Scientist: An arginine on a strand of our target, the transcriptional activator HlyU from Polymorphum gilvum, meets two acidic side chains of an antibody Fv.

The target is MGKIFGSLFKGDTKGDREPETVEVEYNGYRIVAAPRQANGQWQVAGRIVLETEGTLRQHEFVRADHLSSREDAADFTVRKAKLMIDQQGERIFG

The starting antibody is VH: EVQLVESGGGLVQPGGSLRLSCAASGFTFSDYDMHWVRQAPGKGLEWVAVILVKYGSTAYADSVKGRFTISADTSKNTAYLQMNSLRAEDTAVYYCARELMPLYGPLGYWGQGTLVTVSS VL: DIQMTQSPSSLSASVGDRVTITCRASQDIYTSLAWYQQKPGKAPKLLIYSASTLQSGVPSRFSGSGSGTDFTLTISSLQPEDFATYYCQQYEDFPLTFGQGTKVEIK

Modelled complex:
């Protein structure tokens, strides 16, 4: 029994917290991958969060990219977020 | 410096085939989605296809599904558009384009375009 | 598919004029909208993304506004180099789709 979200997601999961988010810490940032289910696929979506001296900043993003499994979409989301952090750093917040 | 250079355009008869290439440089090729966009003479822009290079996942416009195949070769930093069963309405300048940046998907970088003419 | 309807299809204007171009999406695209400028024989150039964010190097006379389904590109004081065709494009979902274009011509 793998985590095959495409077929499993017709109804509620086992009554626990929704398993559709993945959190990763990267270079002091927290990446939250939250793919959105759409038309039998998983849309890449998430946010990047940084807490500095009590101030919380976050940047939400959604992409047109859709993948066939939730796990692939979450991995794609995390990878794109890491690249953006490497390229832009705190400029992400604007 | 990001550079995208298309090649492979030319004159082809209806029903024929042609392969376009997009040579990329100035960035880590597998980190970005690559797109093809075409423009018929005197007409507007039409998105054709995307490849998510690292994952190999693709998507296509309905007008080309089943006839065109986008691909990428990371060892050559090159994206391709294989065009089969060509029709007169496929006549256009074909641009390759890269997404702007990892979190934003608009087309930030474009090649110069290569002309494909489908004519008897 | 998300259709993008652009208006007007063409316009004539003088240097110094304020120019407004509109774009309507057939469904909610939130702020996933870009504007491009294209001059004859050249590739499109990205001007604005996320509906209102100016791309680096784009003059401040260009501005974008809107969210949801209705979007506007404004050129506050038209310059000679601004005569071109302008396209909106949604990037909320594949297939990516463009408006049909607005040709801005010198009067």
């Amino acid at each position: 029994m793998g985590k095959i979200f495409g077929s499993l997601f017709k109804g509620d999961t086992k009554g626990d917290r929704e398993p559709e988010t993945v959190e990763v810490e990267y270079n002091g940032y927290r990446i939250v991958a939250a793919p959105r289910q759409a038309n039998g696929q998983w849309q890449v979506a998430g946010r990047i969060v940084l807490e500095t001296e009590g101030t919380l900043r976050q940047h939400e993003f959604v992409r047109a990219d859709h993948l066939s499994s939730r796990e692939d979409a979450a991995d794609f989301t995390v990878r794109k977020a890491k690249l953006m952090i490497d390229q832009q750093g705190e400029r992400i917040f604007g | 410096e990001v550079q995208l250079v298309e090649s492979g355009g030319g004159l082809v008869q209806p029903g024929g085939s042609l392969r376009l290439s997009c040579a990329a440089s100035g960035f880590t090729f597998s980190d970005y989605d690559m797109h093809w966009v075409r423009q018929a003479p005197g007409k507007g822009l039409e998105w054709v296809a995307v490849i998510l290079v690292k994952y190999g996942s693709t998507a296509y416009a309905d007008s080309v599904k089943g006839r065109f195949t986008i691909s990428a070769d990371t060892s050559k930093n090159t994206a391709y558009l294989q065009m089969n069963s060509l029709r007169a309405e496929d006549t256009a300048v074909y641009y390759c384009a890269r997404e702007l940046m990892p979190l934003y998907g608009p087309l930030g970088y474009w090649g110069q375009g290569t002309l494909v003419t489908v004519s008897s | 598919d998300i259709q993008m309807t652009q208006s007007p299809s063409s316009l004539s204007a003088s240097v110094g004029d304020r120019v407004t171009i509109t774009c309507r999406a057939s469904q909610d695209i939130y702020t996933s909208l870009a504007w491009y400028q294209q001059k004859p024989g050249k590739a499109p150039k990205l001007l604005i993304y996320s509906a209102s964010t100016l791309q680096s190097g784009v003059p401040s006379r260009f501005s974008g506004s809107g969210s949801g389904t209705d979007f506007t590109l404004t050129i506050s004081s038209l310059q000679p180099e601004d005569f071109a065709t302008y396209y909106c494009q949604q990037y909320e979902d594949f297939p990516l789709t463009f408006g049909q274009g607005t040709k801005v011509e010198i009067k």

Colleague: That is the target's Arg63. Numbering is sequential along each chain, and residues without a heavy-chain or light-chain label belong to the target. All structures and binding effects here are predictions, so experiments might show something different.

Scientist: Heavy-chain Tyr104, in CDR-H3, hydrogen-bonds to His59 and rests against Met84. Would the antibody bind better or worse after Tyr104Asn?

Colleague: Better, by prediction, so this becomes the incumbent, the design that later replacements build on. Asparagine only grazes Arg63 and Met84, and heavy-chain Asp33 loses its salt bridge to Lys80. The contacts don't explain the gain.

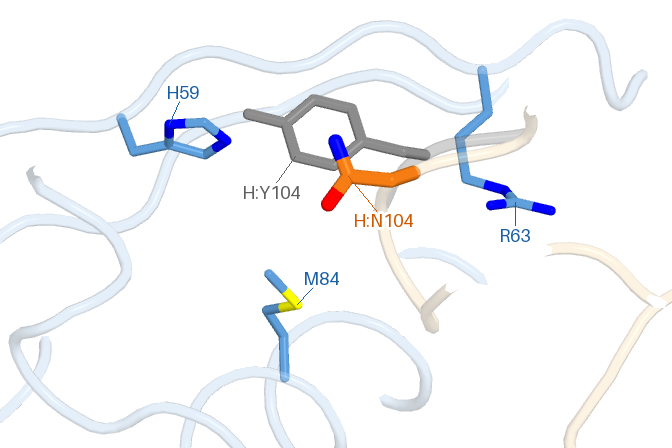
Heavy-chain Tyr104Asn, with the old side chain gray, the new one orange, and target His59, Arg63 and Met84 blue. Throughout, dashed lines are the polar contacts of just the one model drawn; the text follows the consensus of the predictions, so the two can differ.

Scientist: Light-chain Asp93, in CDR-L3, brushes Ala64 and His66. Is it correct to say Asp93Arg outperforms the incumbent?

Colleague: No, it is predicted to underperform badly. The complex has no reliable placement, so trouble from the added length or reversed charge is only a guess.

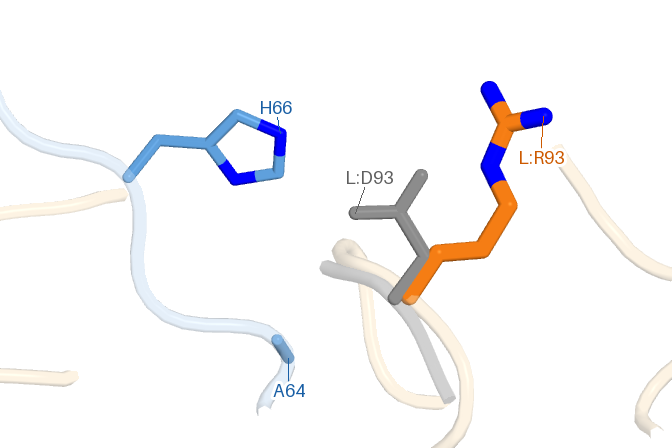
Light-chain Asp93Arg overlaid on the earlier pose, beside target Ala64 and His66.

Scientist: Light-chain Phe94 lies against Ala64 and Asp65 in a target loop. Does Phe94Tyr improve recognition?

Colleague: No, predicted recognition worsens greatly. Tyrosine keeps both contacts and hydrogen-bonds to Asp65, and heavy-chain Asp33 regains Lys80. But CDR-H2 loses contacts with Leu67, Asp72 and Asp75, so accommodating the hydroxyl may cost more than it returns.

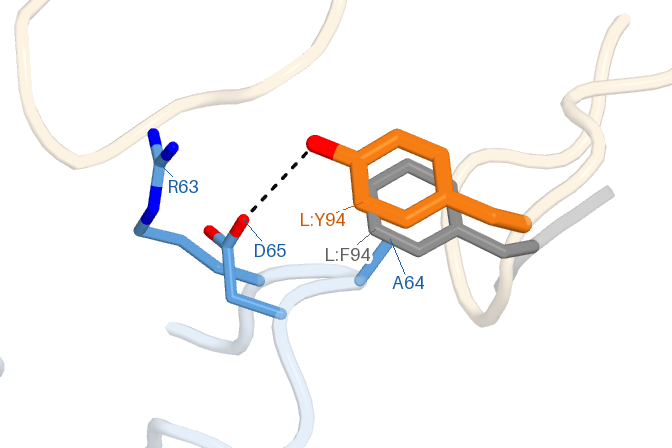
Light-chain Phe94Tyr with target Arg63, Ala64 and Asp65.

Scientist: Heavy-chain Leu103 nestles among Phe61, Lys80, Ala81 and Met84. Would binding be better or worse after Leu103Asn?

Colleague: Far worse, the prediction says, with no trustworthy pose. A polar amide probably suits this largely greasy pocket poorly.

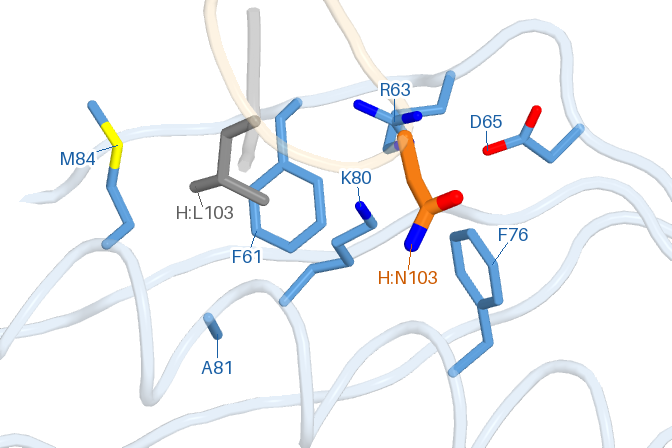
Heavy-chain Leu103Asn overlaid on the earlier pose, among target Phe61, Lys80, Ala81 and Met84.

Scientist: Heavy-chain Pro102 touches Lys80, Leu83, Met84 and Gln87, and its backbone hydrogen-bonds to Arg63. Does Pro102Trp outperform the incumbent?

Colleague: It falls far short in predicted binding, and its placement is uncertain. Proline likely shapes CDR-H3 and fits against the helix where tryptophan is too bulky.

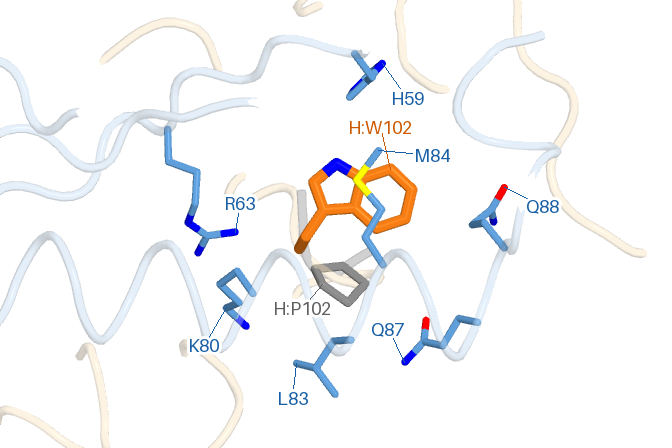
Heavy-chain Pro102Trp with target Arg63, Lys80, Leu83, Met84 and Gln87.

Scientist: Back at light-chain Phe94, against Ala64 and Asp65, does Phe94Leu confer improved recognition?

Colleague: No, modelled recognition worsens. Leucine keeps only Asp65 and the pose shifts, adding contacts with Asp75, Phe76 and Arg79 while CDR-H1 loses Lys80, Leu83 and Gln87. Together with the tyrosine step, this suggests a plain aromatic ring fits best.

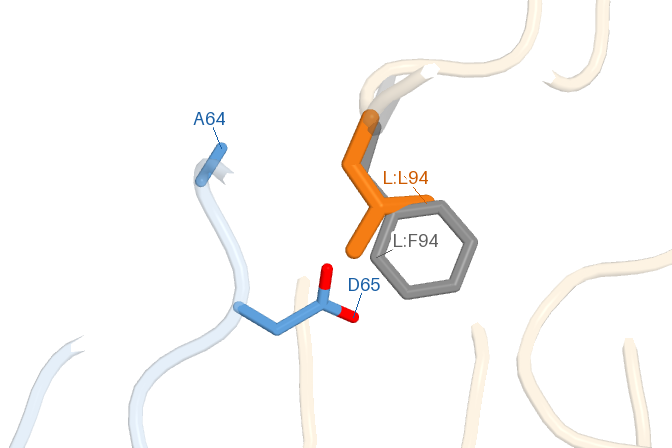
Light-chain Phe94Leu near target Ala64 and Asp65, with the old binder overlaid on the new pose.

Scientist: Light-chain Tyr30, in CDR-L1, leans on Gly2 and Lys3. Better or worse after Tyr30Phe?

Colleague: Much worse, as computed, and no dependable pose emerges. Only the hydroxyl is removed, so it may matter, though the contacts don't show why.

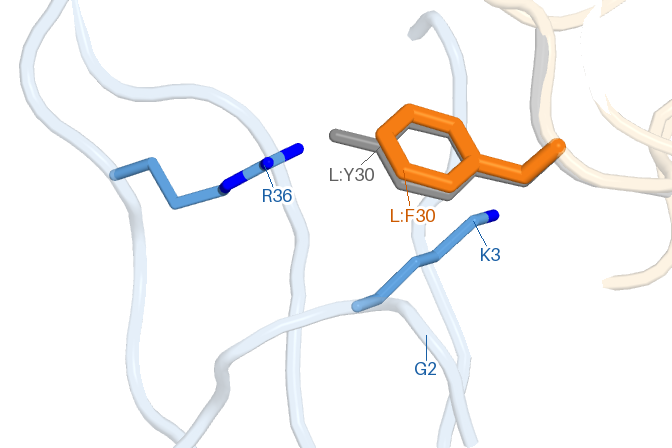
Light-chain Tyr30Phe overlaid on the earlier pose, with target Gly2, Lys3 and Arg36.

Scientist: Heavy-chain Lys54, in CDR-H2, lies alongside Arg79, which is also positive. Is it fair to say Lys54Phe outperforms the incumbent?

Colleague: Yes, it is predicted to, and it becomes the incumbent. Phenylalanine still contacts Arg79, and heavy-chain Tyr55 gains a hydrogen bond to the Asp72 backbone. The ring probably removes repulsion while offering arginine a flat surface.

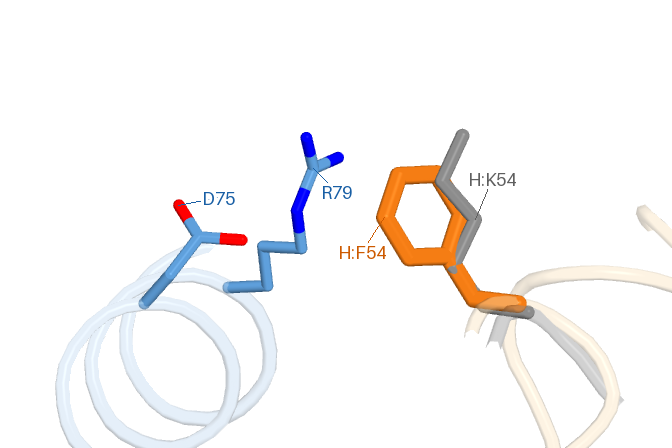
Heavy-chain Lys54Phe with target Asp75 and Arg79.

Scientist: Heavy-chain Leu103 now contacts Phe61, Lys80 and Met84. Does Leu103Phe improve recognition?

Colleague: No, predicted recognition drops sharply. Of those contacts only Met84 remains, and gains that include a backbone hydrogen bond to Arg63 don't compensate. Given the asparagine result, the pocket seems to need leucine's shape as well as its greasiness.

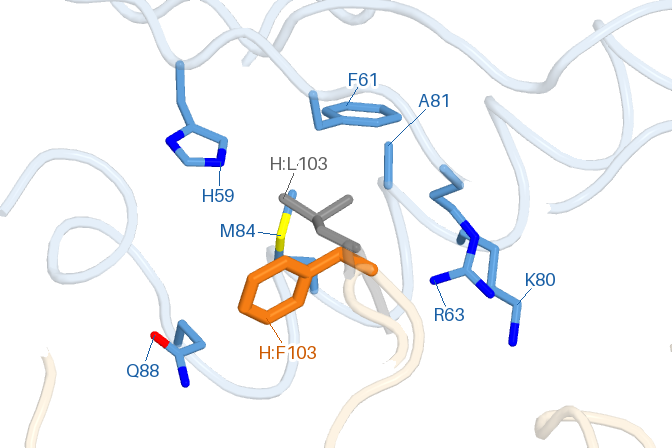
Heavy-chain Leu103Phe with target Phe61, Arg63, Lys80 and Met84.

Scientist: Light-chain Asp93 still skims Ala64 and His66. Would binding be better or worse after Asp93Leu?

Colleague: Neither; it is expected to be similar, so the incumbent stays. Leucine just reaches Gln43 and Ala64. The acid appears dispensable, which points to arginine itself as the earlier problem.

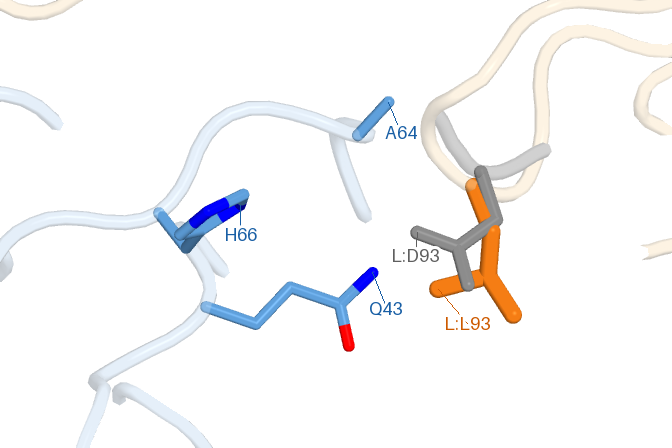
Light-chain Asp93Leu with target Gln43, Ala64 and His66.

Scientist: Heavy-chain Met101, in CDR-H3, rests on Met84. Is it correct that Met101Ser outperforms the incumbent?

Colleague: No, predicted performance is on par, and methionine stays. Serine makes only glancing contact with Arg63 and Met84, so the original packing probably contributes little.

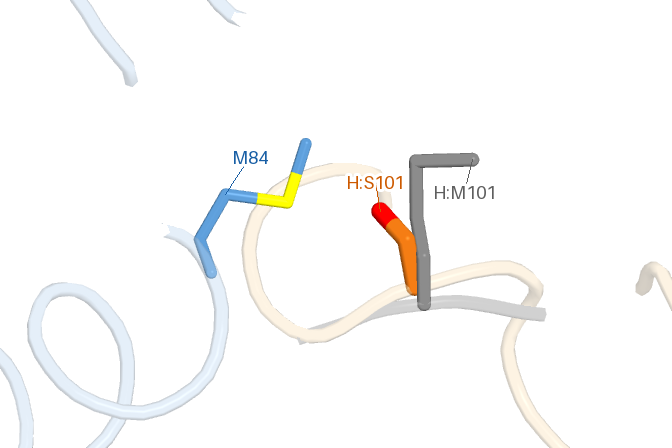
Heavy-chain Met101Ser with target Met84.

Scientist: Heavy-chain Asp33, in CDR-H1, forms a salt bridge with Arg63 near the negative Asp65. Does Asp33Glu improve recognition?

Colleague: No, computed recognition worsens. Glutamate keeps both relationships, so the contacts offer no explanation. Perhaps the longer side chain fits less easily between those charges.

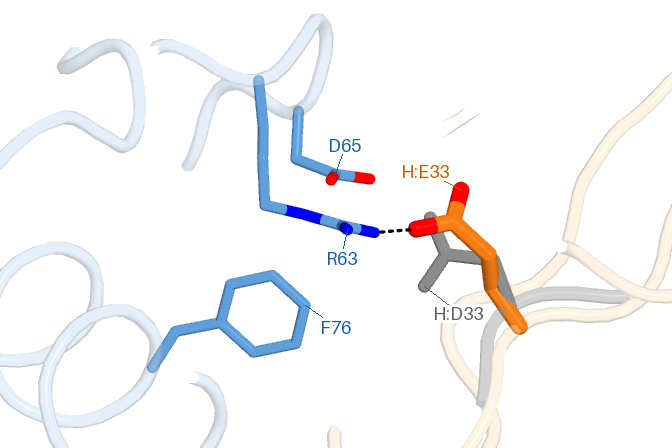
Heavy-chain Asp33Glu with target Arg63, Asp65 and Phe76.

Scientist: Heavy-chain Leu52, in CDR-H2, touches Asp65, Leu67 and Phe76. Better or worse after Leu52Val?

Colleague: Worse, according to the prediction. Valine loses Leu67, and heavy-chain Tyr55 loses its hydrogen bond to Asp75. Valine is probably too short to fill the space.

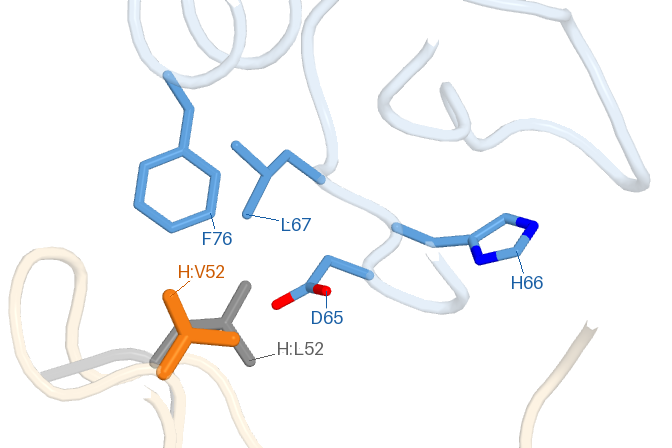
Heavy-chain Leu52Val with target Asp65, Leu67 and Phe76.

Scientist: Heavy-chain Tyr55 lies against Leu67, Asp72 and Phe76, hydrogen-bonding to Asp75 and the Asp72 backbone. Would you say Tyr55Gln outperforms the incumbent?

Colleague: No, they are about level in modelled binding, so tyrosine stays. Glutamine retains Leu67 and Phe76 without the hydrogen bonds, suggesting those bonds add little overall.

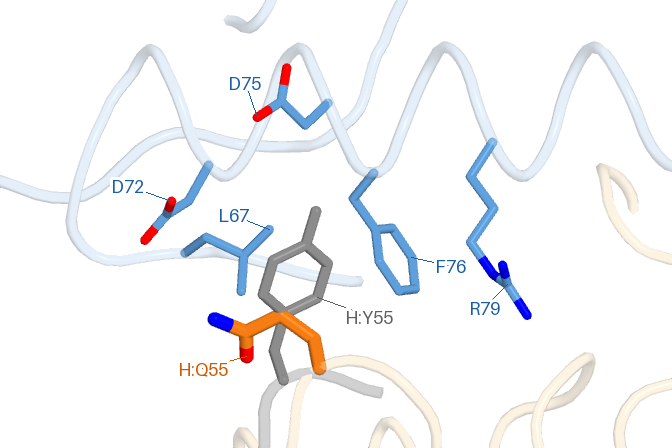
Heavy-chain Tyr55Gln with target Leu67, Asp72, Asp75 and Phe76.

Scientist: Heavy-chain Asp31, in CDR-H1, touches Leu83 and makes a backbone hydrogen bond to Lys80. Does Asp31Tyr confer improved recognition?

Colleague: No, predicted recognition is far worse, although both contacts persist. The aspartate pairs with Arg79 in the starting design, so losing negative charge nearby might matter, but that is tentative.

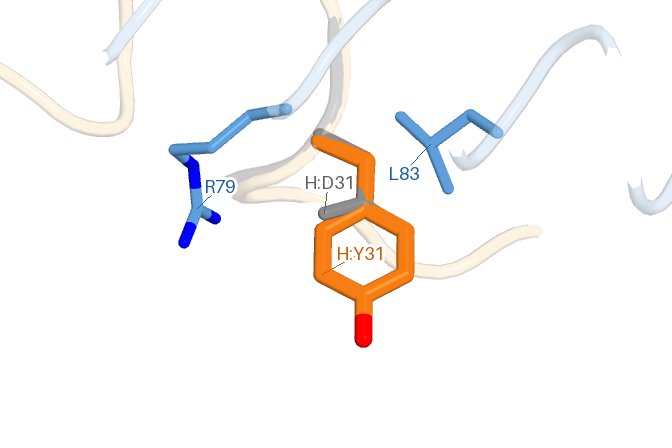
Heavy-chain Asp31Tyr with target Arg79 and Leu83.

Scientist: Returning to heavy-chain Leu52, against Asp65, Leu67 and Phe76, would binding be better or worse after Leu52Phe?

Colleague: Far worse, as modelled. The ring touches the same residues and heavy-chain Asp33 regains Lys80, so contacts alone don't account for it. With valine also losing, I infer a space sized for leucine.

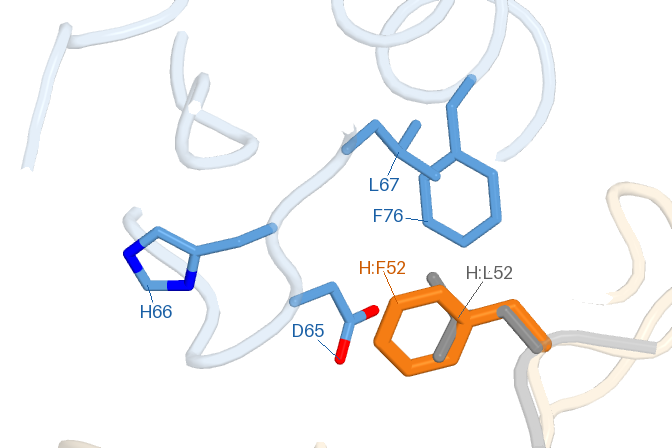
Heavy-chain Leu52Phe with target Asp65, Leu67 and Phe76.

Scientist: Light-chain Glu92, in CDR-L3, lightly contacts Gln43 and Ala64. Is it correct to say Glu92Tyr outperforms the incumbent?

Colleague: Yes, it is predicted to bind better and is kept. Tyrosine hydrogen-bonds to Arg36 and lies against Val62, while its backbone bonds to Gln43. It likely helps by offering these strands both a broad surface and a polar tip.

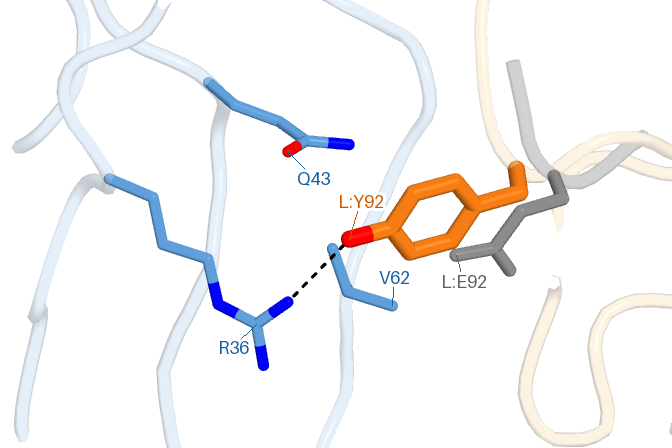
Light-chain Glu92Tyr with target Arg36, Gln43 and Val62.

Scientist: Which design is best overall?

Colleague: The one carrying heavy-chain Tyr104Asn and Lys54Phe with light-chain Glu92Tyr. It is predicted to bind far better than the start, with a confidently modelled interface.

Its sequence is VH: EVQLVESGGGLVQPGGSLRLSCAASGFTFSDYDMHWVRQAPGKGLEWVAVILVFYGSTAYADSVKGRFTISADTSKNTAYLQMNSLRAEDTAVYYCARELMPLNGPLGYWGQGTLVTVSS VL: DIQMTQSPSSLSASVGDRVTITCRASQDIYTSLAWYQQKPGKAPKLLIYSASTLQSGVPSRFSGSGSGTDFTLTISSLQPEDFATYYCQQYYDFPLTFGQGTKVEIK

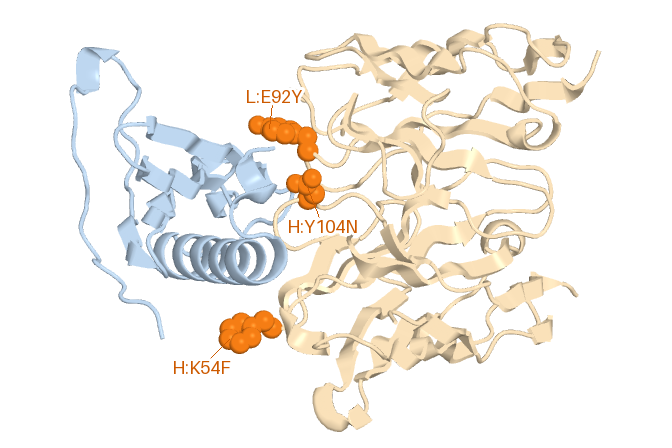
The final complex, with the target pale blue, the binder pale orange and the changed side chains as orange spheres.

Scientist: What does this target want from a binder?

Colleague: The predictions favor a closely fitted nonpolar core: heavy-chain Pro102 against the helix, heavy-chain Leu103 by Phe61 and Met84, heavy-chain Leu52 by Phe76, and light-chain Phe94 over Ala64 and Asp65. Acids meet the positive patch, with heavy-chain Asp33 and the unvaried heavy-chain Glu99 pairing with Arg63, and heavy-chain Asp31 near Arg79 and Lys80.

Around that core, they favor aromatics beside target arginines, namely heavy-chain Phe54 at Arg79 and light-chain Tyr92 at Arg36, and asparagine over tyrosine at heavy-chain 104. Heavy-chain 55 tolerates glutamine, heavy-chain 101 serine, and light-chain 93 leucine.

They argue against resizing the core or making it polar, altering heavy-chain Asp31 or Asp33, removing the hydroxyl of light-chain Tyr30, or putting arginine at light-chain 93. An extra hydrogen bond does not appear to make up for a poorer fit.